# An antibody Fv against a cyanobacterial DUF2288 protein

The starting design was an antibody Fv modelled against a DUF2288 domain-containing protein from Cyanophyceae, with VH along the target's N-terminal helix and the following strand, and VL on a neighbouring helix.

Target: MSNVRADLAEMVDVALWEWLSPHAARARVILVGANLDLVDVGVALTEDNTQLVQSWIEDGWLRHPTAEELTAWNANKEKEFTSLVVPPFVLVKIDPSSV

Starting design: VH: EVQLVESGGGLVQPGGSLRLSCAASGFTFSNDHMNWVRQAPGKGLEWVSWISLYGSYIYYADSVKGRFTISRDNAKNSLSLQMNSLRDEDTAVYYCARGRIKSIFNWIDVWGQGTTVTVSS VL: DIQMTQSPSSVSASVGDRVTITCRASQGIFLQLAWYQQKPGKAPKFLIYAASNLGSGVPSRFSGSGSGTDFTLTISSLQPEDFATYYCLQFDDFPWTFGGGTKVEIK

Backbone model:
């Protein structure tokens, strides 16, 4: 049993882009791909599983927002994301059906 | 009524140890993050430590790292601070404080009345 | 560590005055700031979270503003019960750090 997983699961919440954009400007926002669970990524980061995290980065499942995404989201500040804070980062997940 | 009641303060010599306790009531203790905050006589507030719901995440002020240990017992609704290798500068009122979270935002909303620790030779 | 600089360190004001207290962070903290009131011999009392969100039961004469590095707490019409020391606290990064406090004295 992992207290890490239980703690992280209780911190998953909804955030508006308006709240996330300052963190994105400081490169603190990490987009998590549709096939990855936020809590799984949070556990891997917390437990310093560098090989797993690196493989996700190389496969494109963890990344920063693109300039095009930032432009679109800055035009729609009410867009909702599922978020998980794992300091210094905020992990976010986009709705697969999103614009 | 939400209450936090600290205990365990007292007079201790430099290099000594002391264990503070905080009894929580009037809310579901296991649903909230917890803090210790201290205030030296005539001085401002200093955040000391924070603990997550299940204790897997713990952070300390630099001034106490390695000497103080925060812990919680959710079954007993209690928060603890083990203080070792105490120094004159640890003399303060110690507050137990309830942490709140909403999305990415944290704050402290409820404070105990404090327990006094005096480190003196 | 993020350093919080509060000013002024003290202010003397009359009942009915508008009082403004500032906090400046050593780096951007977005909106991750709360304000607290402490009366002599008492525990601190929560006022405002996320820079501007008033706590339940806090009088509407209190307001907060700011983002990034510069934040203000305003008391629009000072009352006798507002004699206290006010602290800001940042929650952007550990260790969490308080400002040095601003003592509001009523003439």
């Amino acid at each position: 049993m992992s207290n890490v997983r239980a703690d992280l699961a209780e911190m998953v919440d909804v955030a508006l882009w308006e709240w996330l954009s300052p963190h994105a400007a400081r490169a603190r926002v990490i987009l998590v791909g549709a096939n990855l669970d936020l809590v799984d990524v949070g556990v891997a980061l917390t437990e310093d599983n560098t090989q797993l995290v690196q493989s996700w980065i190389e496969d494109g499942w963890l990344r920063h927002p693109t300039a095009e995404e930032l432009t679109a989201w800055n035009a729609n500040k009410e867009k909702e994301f599922t978020s998980l804070v794992v300091p210094p980062f905020v992990l976010v997940k986009i709705d697969p059906s999103s614009v | 009524e939400v209450q936090l009641v600290e205990s365990g303060g007292g007079l201790v010599q430099p290099g000594g140890s002391l264990r503070l306790s905080c009894a929580a009531s009037g809310f579901t203790f296991s649903n909230d993050h917890m803090n210790w905050v201290r205030q030296a006589p005539g001085k401002g507030l200093e955040w000391v430590s924070w603990i997550s719901l299940y204790g897997s995440y713990i952070y300390y002020a630099d001034s106490v790292k390695g000497r103080f240990t925060i812990s919680r017992d959710n079954a007993k609704n209690s928060l603890s601070l083990q203080m070792n290798s105490l120094r004159d500068e640890d003399t303060a009122v110690y507050y137990c404080a309830r942490g709140r979270i909403k999305s990415i935002f944290n704050w402290i909303d409820v404070w105990g009345q404090g327990t006094t620790v005096t480190v003196s030779s | 560590d993020i350093q919080m600089t509060q000013s002024p360190s003290s202010v003397s004001a009359s009942v009915g005055d508008r009082v403004t207290i500032t906090c400046r962070a050593s780096q951007g903290i977005f909106l991750q700031l709360a304000w607290y009131q402490q009366k002599p011999g008492k525990a601190p009392k929560f006022l405002i979270y996320a820079a501007s969100n008033l706590g339940s039961g806090v009088p509407s004469r209190f307001s907060g503003s700011g983002s990034g590095t510069d934040f203000t707490l305003t008391i629009s019409s000072l009352q006798p019960e507002d004699f206290a020391t006010y602290y800001c606290l940042q929650f952007d990064d550990f260790p969490w750090t308080f400002g040095g406090g601003t003592k509001v004295e009523i003439k």

Numbering runs sequentially along each chain. In CDR-H2, VH Ser52, Leu53, Tyr54, Ser56 and Tyr57 gathered around target Asp7. In CDR-H3, VH Ser103, Ile104 and Phe105 met target Trp19, while VL Asp92 formed salt bridges with target Arg26 and Arg28.

All structures and binding effects here were computed, not measured. Each design carried one swap and was compared with the parent, the best design up to that point.

## CDR-H2 beside target Glu10

The first design, VH Leu53Tyr, replaced a leucine that lay against target Glu10 and hydrogen-bonded to Asp7 through its backbone. It underperformed the parent in silico. No reliable pose emerged, so poor accommodation of the ring is only a guess.

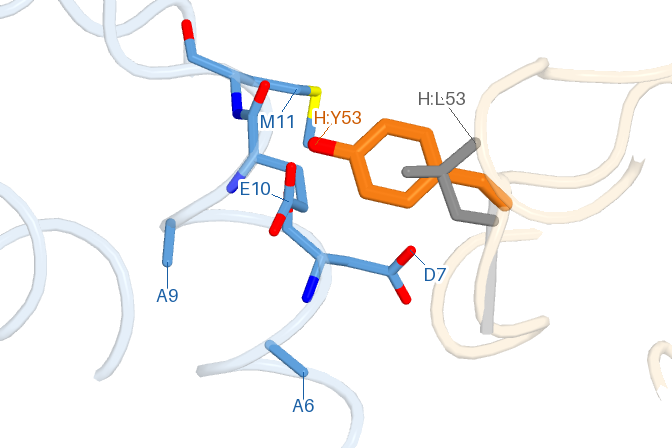
VH Leu53Tyr superimposed on the parent, with the old side chain gray, the new one orange, and target Asp7, Glu10 and Met11 among the residues in blue. Throughout, dashed lines are the polar contacts of just the one model drawn; some don't hold up in repeat predictions, and the text doesn't count them.

VH Leu53His put a smaller, polar ring in place of the same leucine. This swap was predicted to be damaging, and its pose was also uncertain. Together, the two results suggest that an aliphatic side chain suited the site better than a ring.

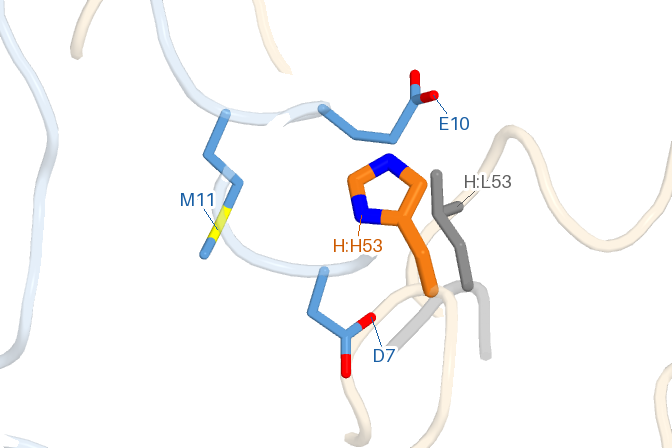
VH Leu53His with target Asp7, Glu10 and Met11.

## CDR-L1 and CDR-H3 around target Trp19

VL Phe30Ser removed a ring that rested on target Trp19 and Pro22. The design outperformed the parent by a wide margin in silico and took its place. Serine still touched Pro22 and added a hydrogen bond to the Trp19 backbone, suggesting that a small polar group served this spot better than hydrophobic bulk.

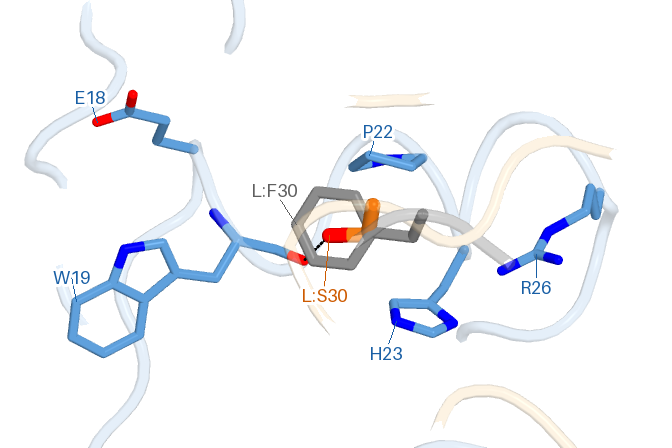
VL Phe30Ser with target Trp19, Pro22, His23 and Arg26.

VH Ser103Gly altered a serine that contacted target Trp19 and made two hydrogen bonds, one from its backbone to Asp13 and one from its hydroxyl to the Val14 backbone. The swap was predicted to be damaging. Glycine kept only the Asp13 bond, and the lost contacts probably outweighed a new one between VL Ser30 and target His23.

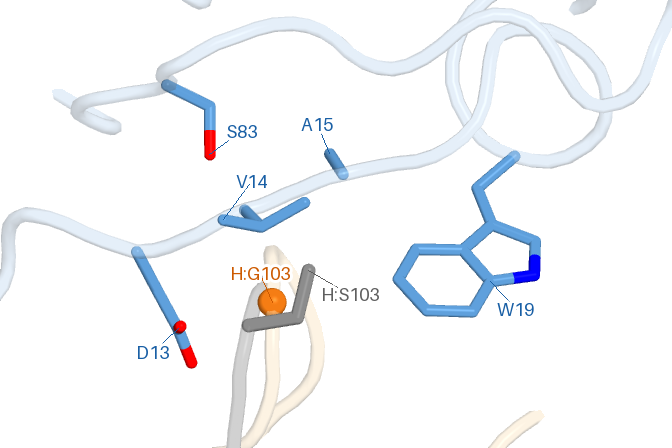
VH Ser103Gly with target Asp13, Val14 and Trp19.

## CDR-H2 around target Asp7

In VH Ser56Gly, the outgoing serine touched target Asn3, Val4 and Asp7 and hydrogen-bonded to each. Predicted to be advantageous, this swap was carried forward. Glycine retained just the backbone bond to Asp7, but VH Tyr57 now reached target Val4 and VL Ser30 hydrogen-bonded to target His23. Dropping the side chain may have let the loop settle more comfortably against the helix.

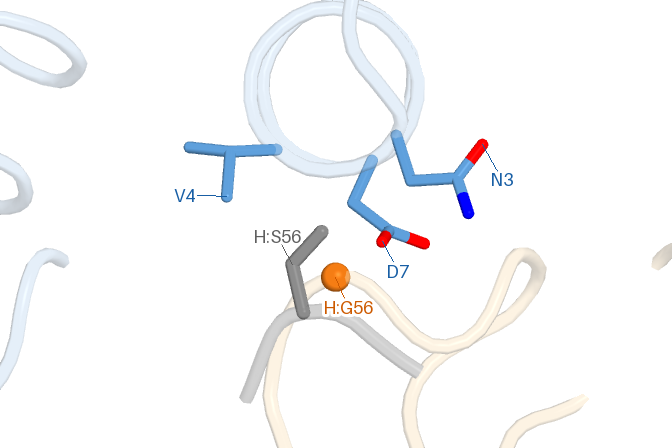
VH Ser56Gly with target Asn3, Val4 and Asp7.

VH Ser52His replaced a serine that sat against target Asp7 and hydrogen-bonded to it. In silico, the design underperformed badly. The complex could not be modelled with confidence, though a ring plausibly needed more room than the site offered.

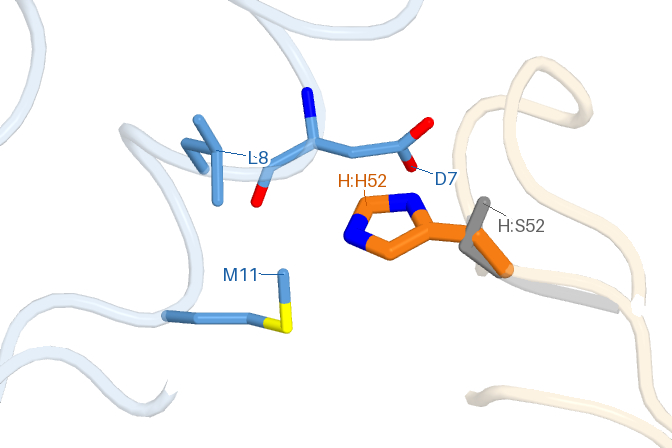
VH Ser52His in an overlay of both designs, with target Asp7, Leu8 and Met11.

VH Ser52Arg exchanged the same Asp7-bonding hydroxyl for a long, positive side chain. It was predicted to be severely damaging. The Fv shifted, and arginine formed a salt bridge with target Asp48 instead of Asp7, touched Val86 and bonded to the Leu45 and Pro87 backbones. VH His33 lost target Met11, and VH Leu53 lost Asp7 and Glu10. The new contacts apparently did not repay the displacement.

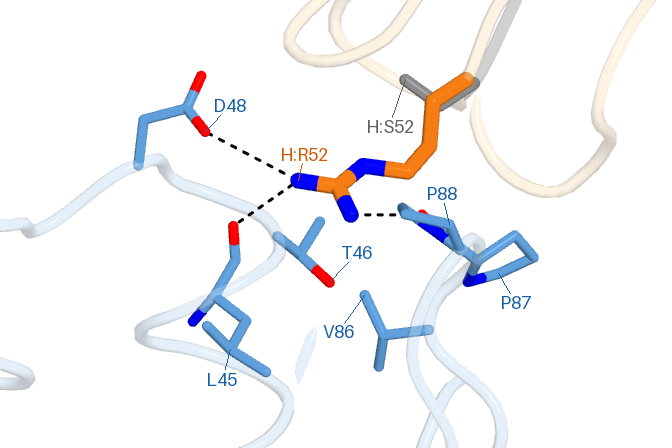
VH Ser52Arg in an overlay, with target Leu45, Asp48, Val86 and Pro87.

VH Tyr54Val shortened a residue that covered target Asn3, Ala6 and Asp7, with backbone hydrogen bonds to Asn3 and Asp7. This design underperformed sharply in silico. Valine kept only the Asp7 bond, and VH Tyr57 lost its Asp7 contact. Valine was probably too short to lie along the helix as the ring had.

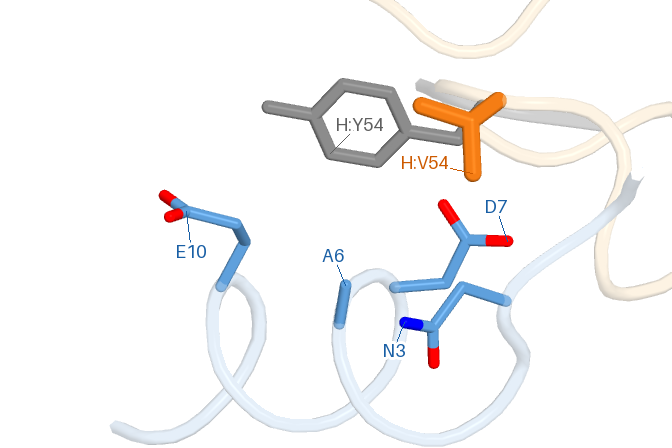
VH Tyr54Val with target Asn3, Ala6, Asp7 and Glu10.

## Across the VH and VL contact patches

VH Phe105Thr placed a small polar residue where a ring had leaned on target Trp19. The swap was predicted to be highly damaging. With no dependable pose to inspect, lost aromatic packing is a likely but unconfirmed cause.

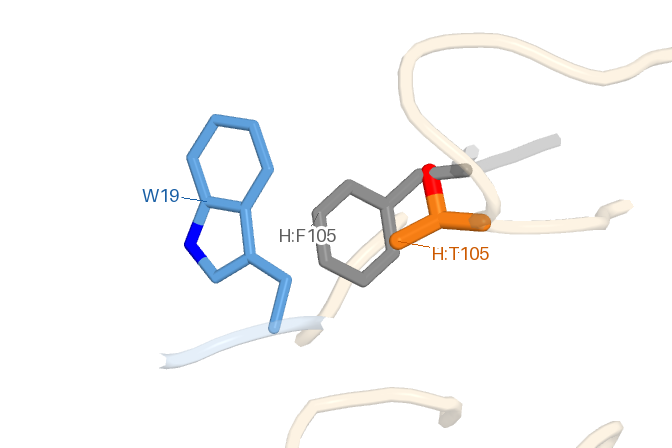
VH Phe105Thr with target Trp19.

VH Ser52Phe traded the serine bonded to target Asp7 for a nonpolar ring. The design underperformed heavily in silico. Phenylalanine met target Leu8, Thr46, Val86 and Pro87 in a shifted pose, which again cost VH His33 and Leu53 their helix contacts. Three chemically different replacements had now fared alike, pointing to size as the shared problem.

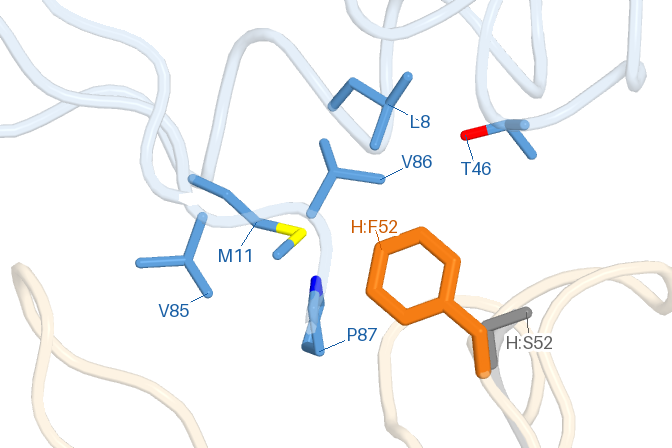
VH Ser52Phe in an overlay, with target Leu8, Thr46, Val86 and Pro87.

VH Tyr57Asp changed a tyrosine that lay among target Val4, Asp7, Leu8, Met11 and Thr46 and hydrogen-bonded to Thr46. The predicted effect was very damaging. The pose was unresolved, but a carboxylate would be expected to sit poorly on a largely hydrophobic patch beside Asp7.

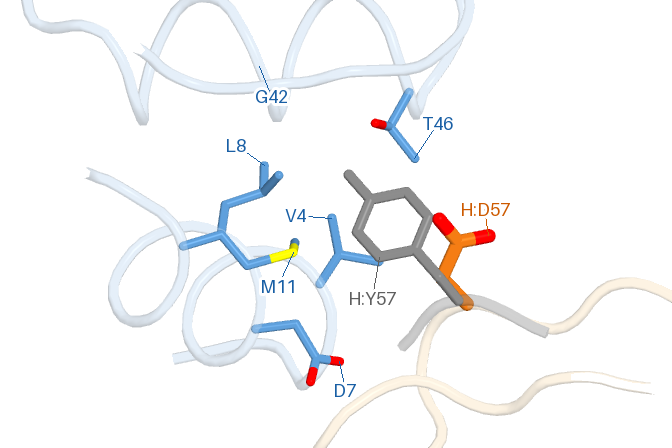
VH Tyr57Asp in an overlay, with target Val4, Asp7, Leu8, Met11 and Thr46.

VL Ser30Asp added a charge where the parent's serine touched target Pro22 and His23 and hydrogen-bonded to the latter. It underperformed in silico. Aspartate kept the Pro22 contact and His23 bond and even gained a salt bridge to target Arg26, so the contacts do not readily explain the result. Lost packing against His23, or the cost of desolvating the charge, may have contributed.

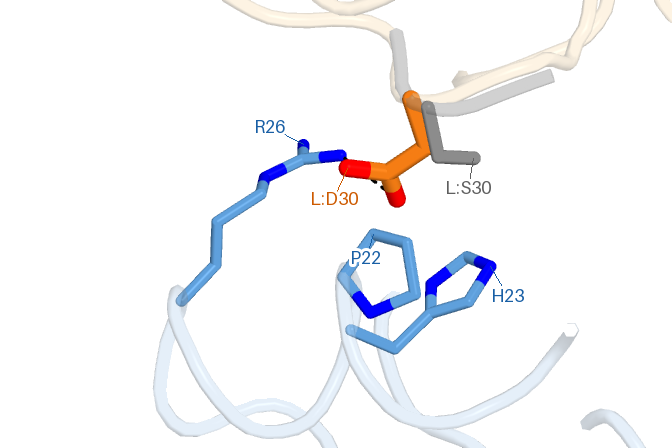
VL Ser30Asp with target Pro22, His23 and Arg26.

VH Gly56Asn gave a side chain to a residue whose only contact was a backbone bond to target Asp7. This was predicted to be strongly damaging. The Fv moved, with asparagine touching target Thr46 and bonding to its backbone, while VH Ser52 lost Asp7 and VH His33 lost Met11. The ranking of glycine over serine over asparagine suggests a turn with little room.

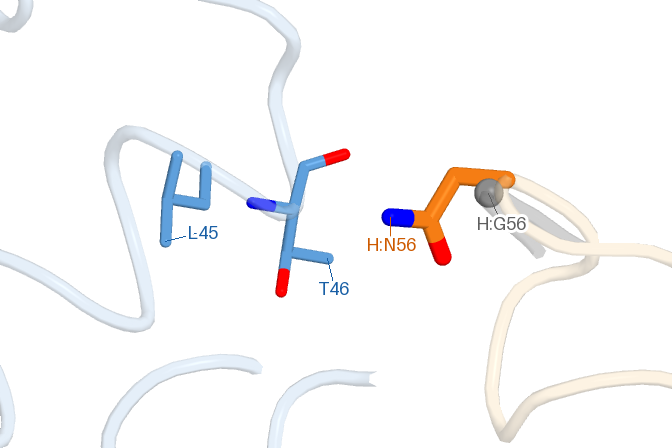
VH Gly56Asn in an overlay, with target Leu45 and Thr46.

VH Phe105Val replaced the ring against target Trp19 with a small hydrophobic group. In silico, it underperformed the parent by far. Valine made no consistent contact with the target. Read alongside threonine, this implies that the position needed reach or an aromatic face, beyond hydrophobicity alone.

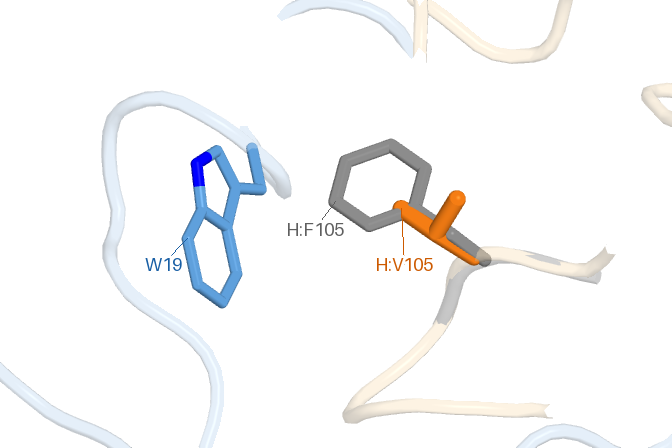
VH Phe105Val with target Trp19.

VH Tyr57Ile put a branched aliphatic residue where tyrosine spanned target Val4, Asp7, Leu8, Met11 and Thr46. The swap was predicted to be highly advantageous, and the design became the parent. Isoleucine gave up Met11 and the Thr46 hydrogen bond but kept the other packing. Meanwhile, VL Ser30 gained hydrogen bonds to target Arg26 and the His23 backbone, and VL Gln32 gained one to His23. A more compact hydrophobe may have helped both chains seat together.

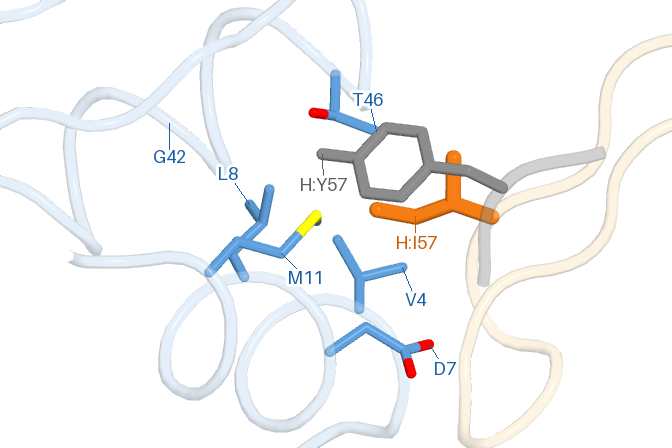
VH Tyr57Ile with target Val4, Asp7, Leu8, Met11 and Thr46.

VL Phe94Trp enlarged a CDR-L3 ring that rested on target Pro87. It was predicted to be tolerated, with essentially no change, and the parent was retained. Tryptophan touched the same proline, so its extra surface apparently added little.

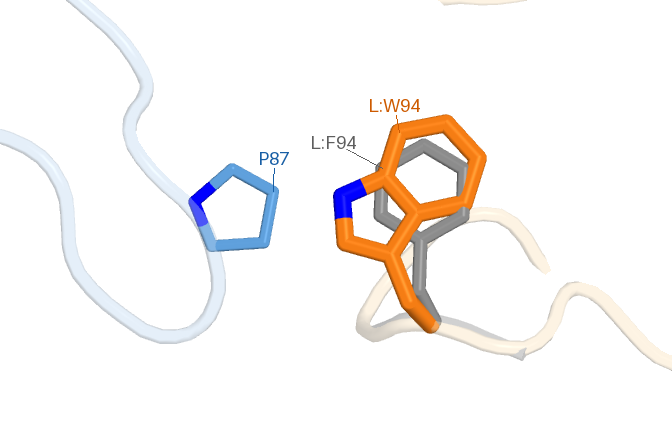
VL Phe94Trp with target Pro87.

## The whole interface

The best design combined VL Phe30Ser, VH Ser56Gly and VH Tyr57Ile. It far outperformed the starting design in silico, and its interface was modelled with confidence.

Final design: VH: EVQLVESGGGLVQPGGSLRLSCAASGFTFSNDHMNWVRQAPGKGLEWVSWISLYGGIIYYADSVKGRFTISRDNAKNSLSLQMNSLRDEDTAVYYCARGRIKSIFNWIDVWGQGTTVTVSS VL: DIQMTQSPSSVSASVGDRVTITCRASQGISLQLAWYQQKPGKAPKFLIYAASNLGSGVPSRFSGSGSGTDFTLTISSLQPEDFATYYCLQFDDFPWTFGGGTKVEIK

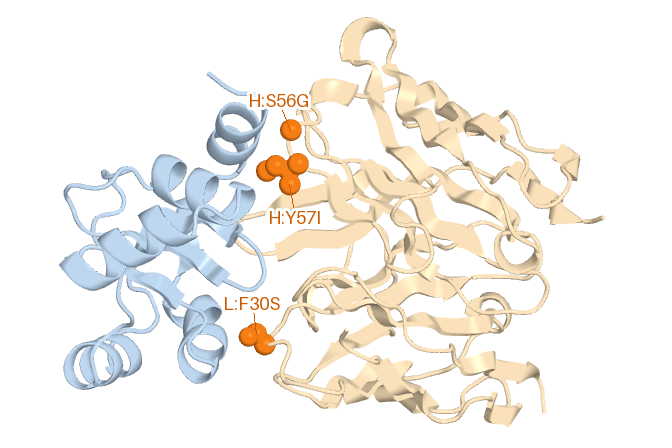
The final complex, with the target pale blue, the Fv pale orange and the side chains that differ from the start as orange spheres.

The predictions favored a close CDR-H2 fit around target Asp7: a small hydrogen-bonding serine at VH 52, leucine at 53, tyrosine's long ring at 54, glycine at 56 and a compact hydrophobe at 57. Near target Trp19, they favored a hydroxyl at VH 103, an aromatic ring at VH 105 and a small, neutral polar residue at VL 30. The VL Asp92 salt bridges persisted, although no swap tested them.

The changes to avoid, on these predictions, were added bulk at VH 52 or 56, rings at VH 53, short side chains at VH 54 or 105, and negative charge at VH 57 or VL 30.